# Nanobody variants against a phage-related protein from Desulfotalea psychrophila

Target sequence: MMGMKWKISFYSEKVEKRTLAFSAGILANFIHIVDMMEDLGPSLGEPYTKAFGNGLFEIRARGKEGIGRSFFGTLKGREIIILHSFVKKSQKTPQKEIKVATKRLKKVK

Starting nanobody (both chains are numbered sequentially, without an antibody scheme): QVQLVESGGGLVQAGGSLRLSCAASGSIDNIILLGWYRQAPGKERELVAAIIGKSTIYYADSVKGRFTISRDNAKNTVYLQMNSLKPEDTAVYYCNFHPKPPGPLAISGNDYWGKGTPVTVSS

Folding the sequences together gives this model.
């Protein structure tokens, strides 16, 4: 039985370019996770996604080159919107990155 | 294990054309990403063109309208047709393949790279 898929979009062309600039292994893992989300929805859970509260979530794209992070939110009509992408230097996500993603989420809701 | 062998690189004058081929030793039917990266001296490796998932095609802004990616699944081969070449296209071009994992929750780490094929565009 064919169900409705989730739509993946980017907040802006800049966010899309930043995401596609991930190193090859990280990018491939990001695409794999997004492919799963299209069929299964945004709530994949660890190790693929993590919830930050207030409607903010993070994709964790792992490759040999490191770990890429992409914050996302959900919109009405089964839409997942990628808000901010970056490479994590440490285990803790810098507050600056959370603030960027949170501001963008408020603008699109 | 999949092996990737690139061919078709070489020296060409600006405005000319080259067709790169990447032959795979196994099936390329079921992919996360299959495509071409390049690395110029002193620069980071960059994605040039890719087939993503079932049918999505990506091109870097610097090559849009000049390069065309295609594949022949019967021959397990992916191609990069490079037209209107510029000196800025000078690089080693690498084929890259990330197969789709066998199950929806399977952990995948396998990726495959060719050894690269050098392209030099003289002005």

All structures and binding effects described here are computed predictions, not experimental measurements.

## 1. G53R and Y58I

With the CDR2 swaps G53R and Y58I, the nanobody is predicted to bind more tightly than the starting design. G53 has no stable contact, whereas R53 lies against target I31 and D35 and forms a salt bridge with target E38. I58 only grazes target L20, on which Y58 rested. In CDR3, I107 gains a backbone hydrogen bond to target N29 and contact with target P47.

A long, positive side chain plausibly suits this acidic part of the target helix, although neither swap is tested alone. This variant becomes the working design.

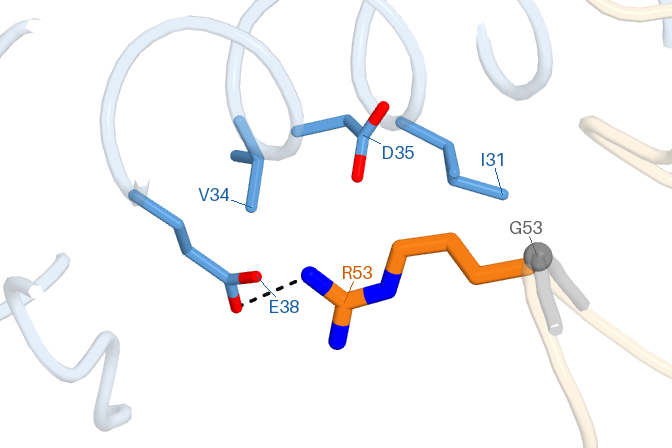
G53R beside target I31, V34, D35 and E38, with the old side chain in gray, the new one in orange and target residues in blue. Dashes in these pictures mark polar contacts in a single prediction; the text follows the consensus of the predictions, so the two can differ.

## 2. L33M

L33M, in CDR1, leaves predicted binding about the same. Methionine keeps the leucine's contact with target L27 and also reaches target A24, while binder I107 loses target P47. Either side chain appears to suit this nonpolar patch, and the working design keeps L33.

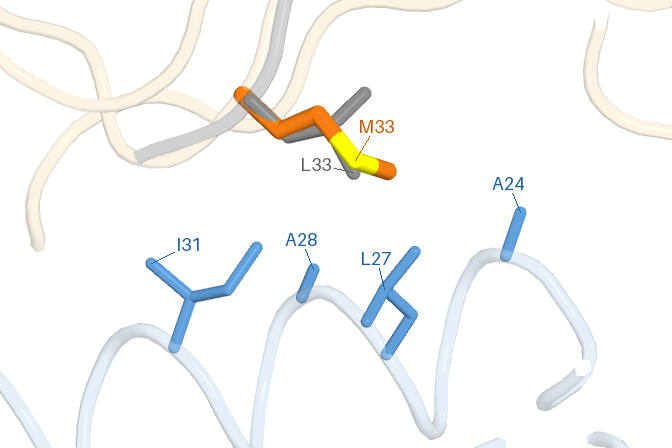
L33M with target A24, L27, A28 and I31.

## 3. L33I and L105A

Combining L33I with the CDR3 swap L105A gives a variant predicted to bind much more weakly. I33 retains target L27 and adds A28, while A105 touches target P47 in place of the backbone hydrogen bond from L105 to target Y48. The nanobody shifts, and its Y37 leaves target A24, K100 loses a salt bridge with target D35, and I107 loses its bond to target N29.

Either branching near the backbone at 33 or lost bulk at 105 could be responsible. Neither swap is kept.

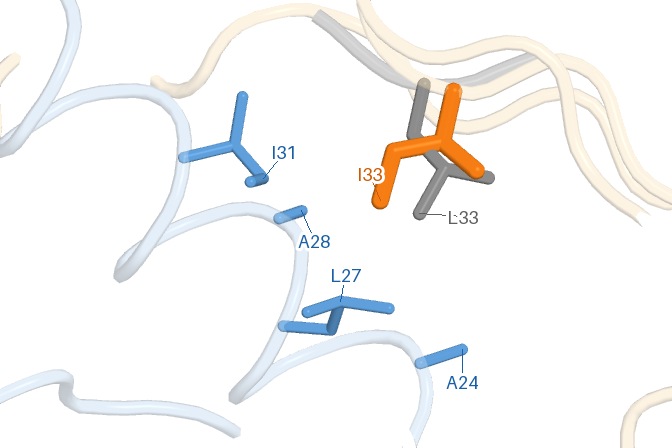
L33I with target A24, L27, A28 and I31.

## 4. S108D

Predicted binding is essentially unchanged by S108D in CDR3. The serine skims target N29, and the aspartate skims target R62 without forming a salt bridge. The position seems too peripheral for the charge to help, and S108 stays.

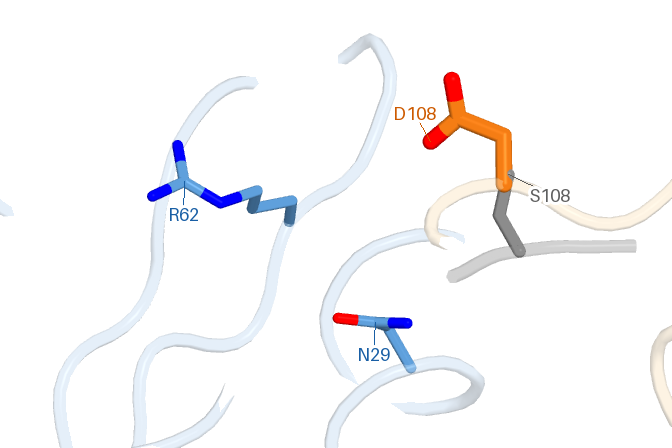
S108D with target N29 and R62.

## 5. L33M and G109V

The variant carrying L33M and the CDR3 swap G109V is predicted to bind more tightly. M33 extends from target L27 to A24 and A28. Where G109 had no lasting contact, V109 sits against target A28 and H32 and makes a backbone hydrogen bond to target N29, as binder I107 loses its own. Binder H98 gains target A24, and binder D111 comes near the like-charged target E65.

Since L33M alone is neutral, the gain probably comes from valine covering more of the helix, perhaps with help from methionine. Both swaps enter the working design.

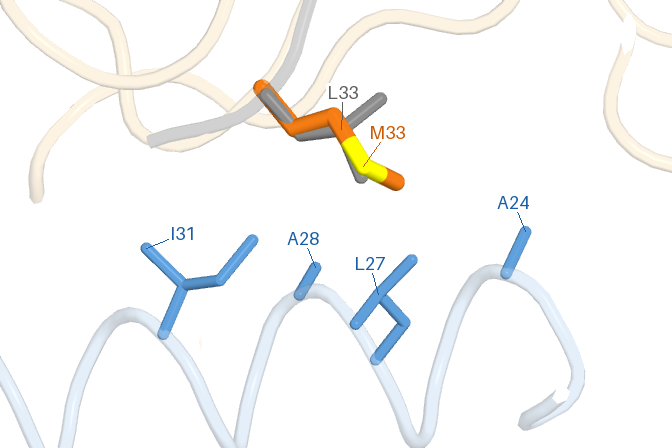
L33M with target A24, L27, A28 and I31.

## 6. I52W

I52W, in CDR2, is predicted to weaken binding sharply. I52 rests against target I31, but with tryptophan the nanobody cannot be placed reliably, so its contacts are uncertain. The large ring system may not fit here, and the swap is dropped.

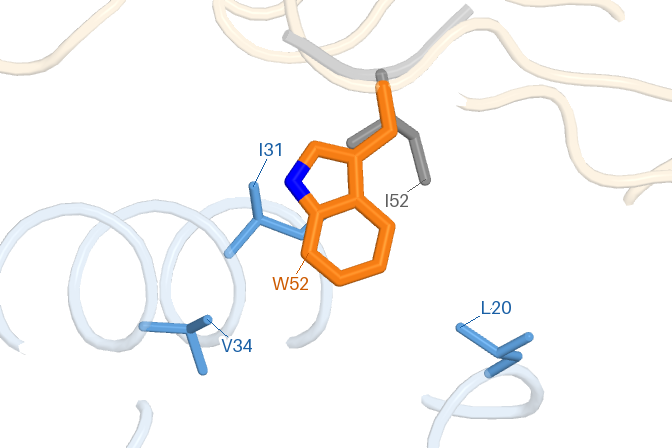
I52W with target L20, I31 and V34.

## 7. L34M

With L34M in CDR1, the nanobody is predicted to bind far more weakly. Neither side chain has a stable target contact, yet the binding geometry changes. Binder I32 and M33 lose target A28 and H98 loses target A24, while CDR3 makes new contacts with target N29, H32 and P47. L34 may support the loops from within the nanobody, and it is retained.

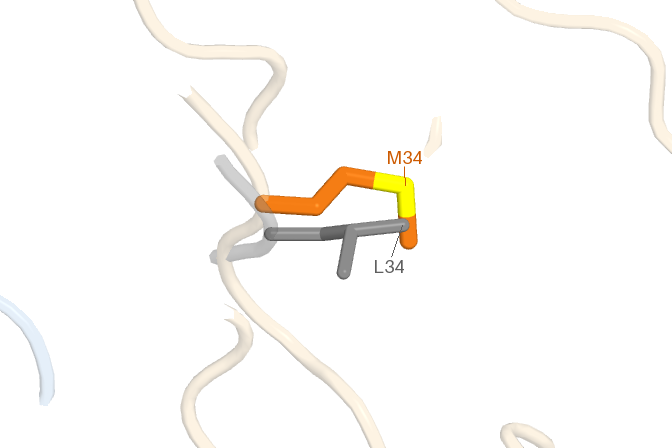
L34M, with no target residue near enough to be drawn.

## 8. I52F and S108D

Together, I52F and S108D are predicted to make the nanobody bind more weakly. F52 still meets target I31, and D108 gives up the serine's faint contact with target N29. Binder R53 loses target I31 and its salt bridge with E38, V109 loses target A28, and K54 approaches the like-charged target K5.

The ring may displace the neighboring arginine. S108D was neutral in an earlier design, which casts suspicion on I52F, but neither is carried forward.

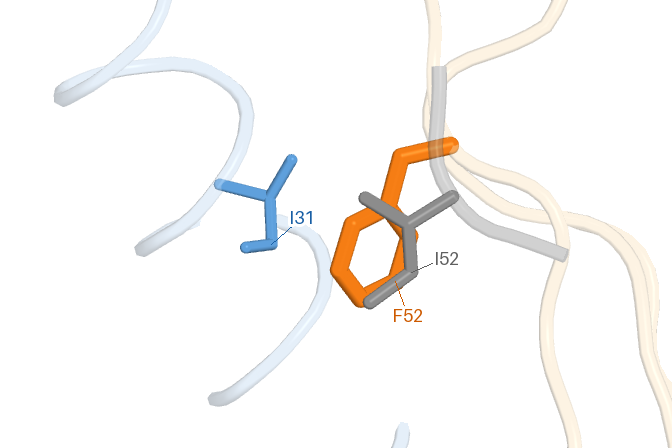
I52F with target I31.

## 9. H98V

The CDR3 swap H98V makes no appreciable difference to predicted binding. Histidine touches target A24 and A28, and the smaller valine only A28. Binder I32 and M33 also lose contact in this patch, while I107 gains target Y48, perhaps in compensation. The histidine ring appears dispensable, though the working design keeps it.

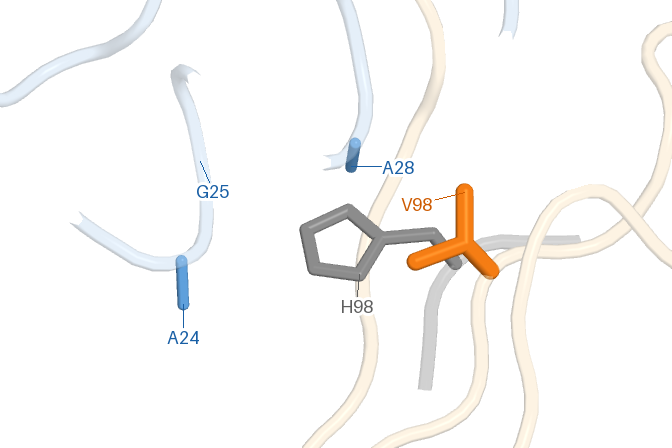
H98V with target A24, G25 and A28.

## 10. R53Y and P101N

Much weaker binding is predicted for R53Y combined with P101N in CDR3. Y53 touches target D35 but lacks the arginine's contact with I31 and its salt bridges with D35 and E38. N101 loses the proline's contact with target H32. Binder M33, H98 and I107 also give up contacts.

Both charge pairing and a rigid loop residue are removed, and their effects cannot be separated. Both swaps are discarded.

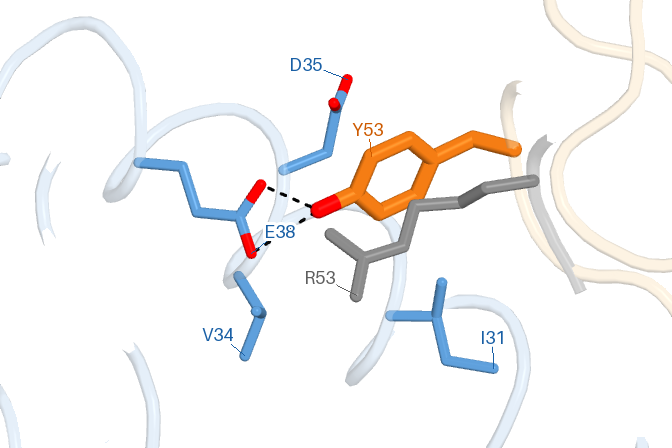
R53Y with target I31, V34, D35 and E38.

## 11. N96H

The N96H variant, altered at the base of CDR3, is predicted to bind more weakly. Histidine presses against target A24, which asparagine only brushes, but binder M33 and H98 both lose that alanine. Further along CDR3, A106 loses a backbone hydrogen bond to target H32 and P104 gains one to target Y48. The larger side chain seems to crowd out its neighbors, so N96 remains.

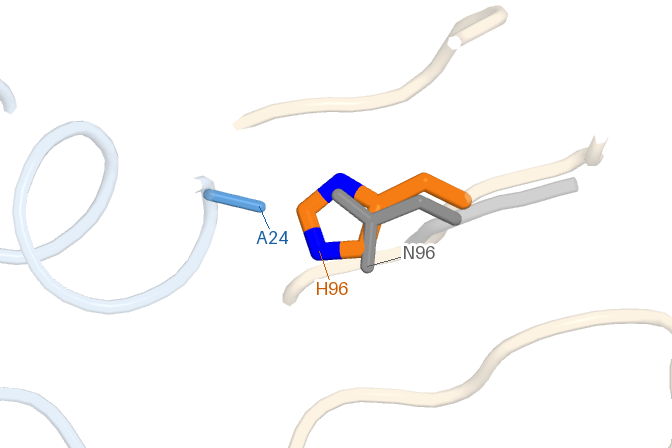
N96H with target A24.

## 12. I52F

On its own, I52F is predicted to weaken binding. Phenylalanine preserves the contact with target I31, and binder K54 gains a salt bridge with target E38, but V109 loses target A28 and its hydrogen bond to N29. As with tryptophan, extra bulk may disturb how the nanobody sits on the helix. The working design keeps I52.

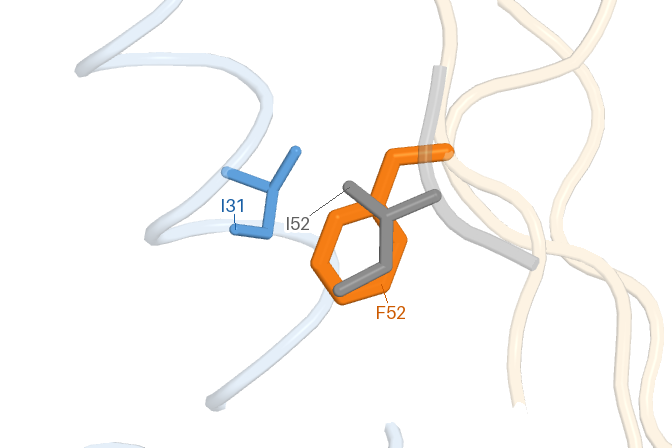
I52F with target I31.

## 13. P101R

A large drop in predicted binding follows P101R. Proline lies against target H32, whereas arginine finds no stable partner. Binder H98, I107 and V109 lose target A24, P47 and A28, respectively.

Like the variant containing P101N, this suggests that proline both supplies a contact and holds CDR3 in shape. The swap is not adopted.

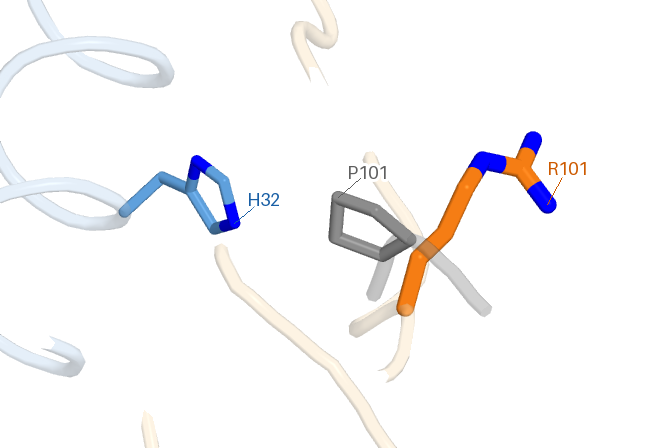
P101R with target H32.

## 14. I32R

With the CDR1 swap I32R, the nanobody is predicted to bind much more weakly. I32 nestles among target A28, I31 and H32, while the arginine variant yields no dependable arrangement of the complex. A long, charged side chain probably suits this largely nonpolar spot poorly, despite target D35 nearby. I32 stays.

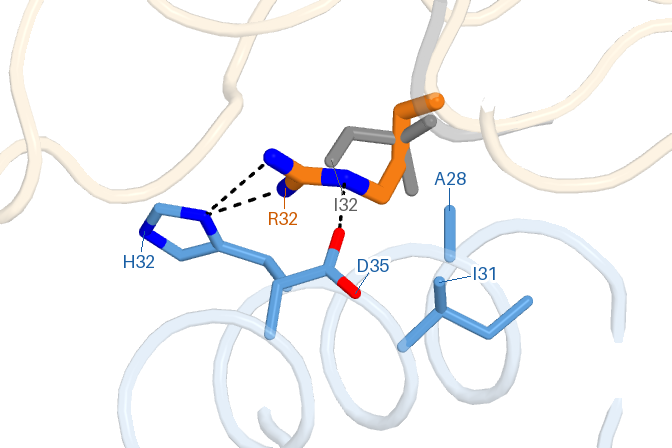
I32R with target A28, I31, H32 and D35.

## 15. I52F and T56R

Pairing I52F with T56R, also in CDR2, yields a variant predicted to bind more weakly. F52 keeps target I31, and position 56 has no lasting contact as threonine or arginine. Binder R53 loses target I31 and E38, and V109 loses target A28. Binder K54 takes over the E38 salt bridge but also nears target K5.

The outcome resembles that of I52F alone, so T56R offers no evident rescue. Neither is kept.

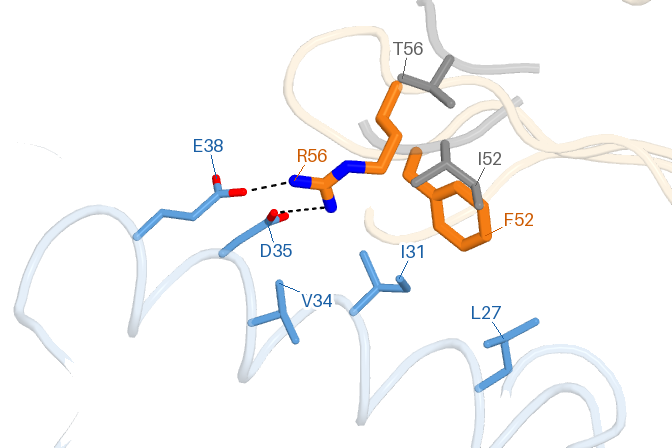
I52F and T56R with target L27, I31, V34, D35 and E38.

## 16. G103N

G103N, in CDR3, is predicted to make the nanobody bind more tightly. Neither residue has a stable target contact. The backbone hydrogen bond to target N29 passes from binder V109 back to I107, and M33 and V109 both lose target A28.

These contacts do not explain the gain, though replacing glycine may restrain the loop. G103N joins the working design.

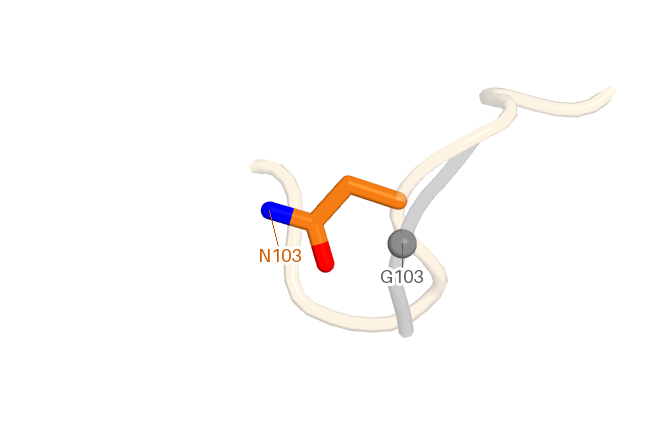
G103N, with no target residue near enough to be drawn.

## 17. I32F

The I32F variant is predicted to bind far more weakly. Phenylalanine keeps target H32 and reaches D35 but loses A28 and I31. Binder R53 also loses target I31, P101 loses target H32, and V109 regains target A28 and replaces I107 at target N29.

Taken with I32R, this suggests that the site needs a compact shape as well as nonpolar character. The swap is set aside.

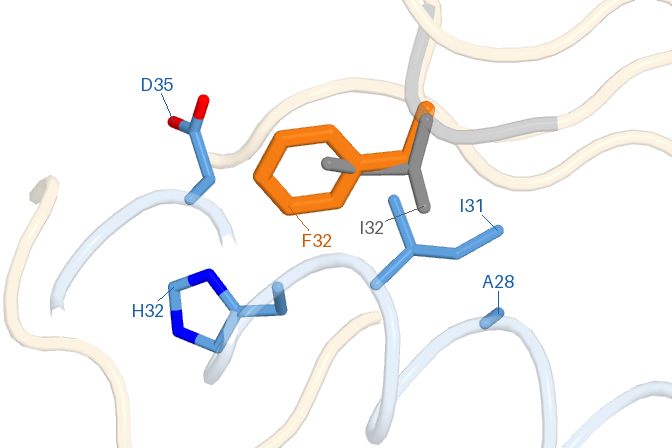
I32F with target A28, I31, H32 and D35.

## 18. Final design and target preferences

The best design is variant 16, which carries L33M, G53R, Y58I, G103N and G109V. It is predicted to bind much more tightly than the starting nanobody, and its interface is modelled with confidence.

Final sequence: QVQLVESGGGLVQAGGSLRLSCAASGSIDNIIMLGWYRQAPGKERELVAAIIRKSTIIYADSVKGRFTISRDNAKNTVYLQMNSLKPEDTAVYYCNFHPKPPNPLAISVNDYWGKGTPVTVSS

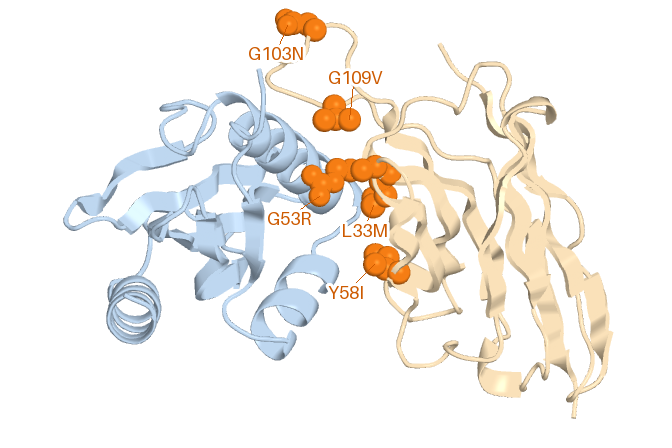
The final complex, with the target in pale blue, the nanobody in pale orange and side chains that differ from the start as orange spheres.

The predictions favor close, mostly nonpolar coverage of the target helix face formed by A24, L27, A28, I31 and H32. On the binder, that means isoleucine at 32 and 52, leucine or methionine at 33, proline at 101 and probably valine at 109. Position 98 accepts histidine or valine. Binder Y37 and W113 flank target A24, and I58 meets target L20, though their individual contributions are untested.

Polar contacts border this face. The favored design pairs binder R53 with target D35 and E38, and binder D61 with target K17. The CDR3 backbone at 105 to 107 hydrogen-bonds to target Y48, H32 and N29. Away from direct contact, the predictions prefer the binder's leucine to methionine at 34, and asparagine to glycine at 103.

They disfavor aromatic rings at binder positions 32 and 52, arginine at 32, histidine at 96, replacement of P101, and L33I combined with L105A. Charges added at the peripheral positions 56 and 108 bring no evident benefit.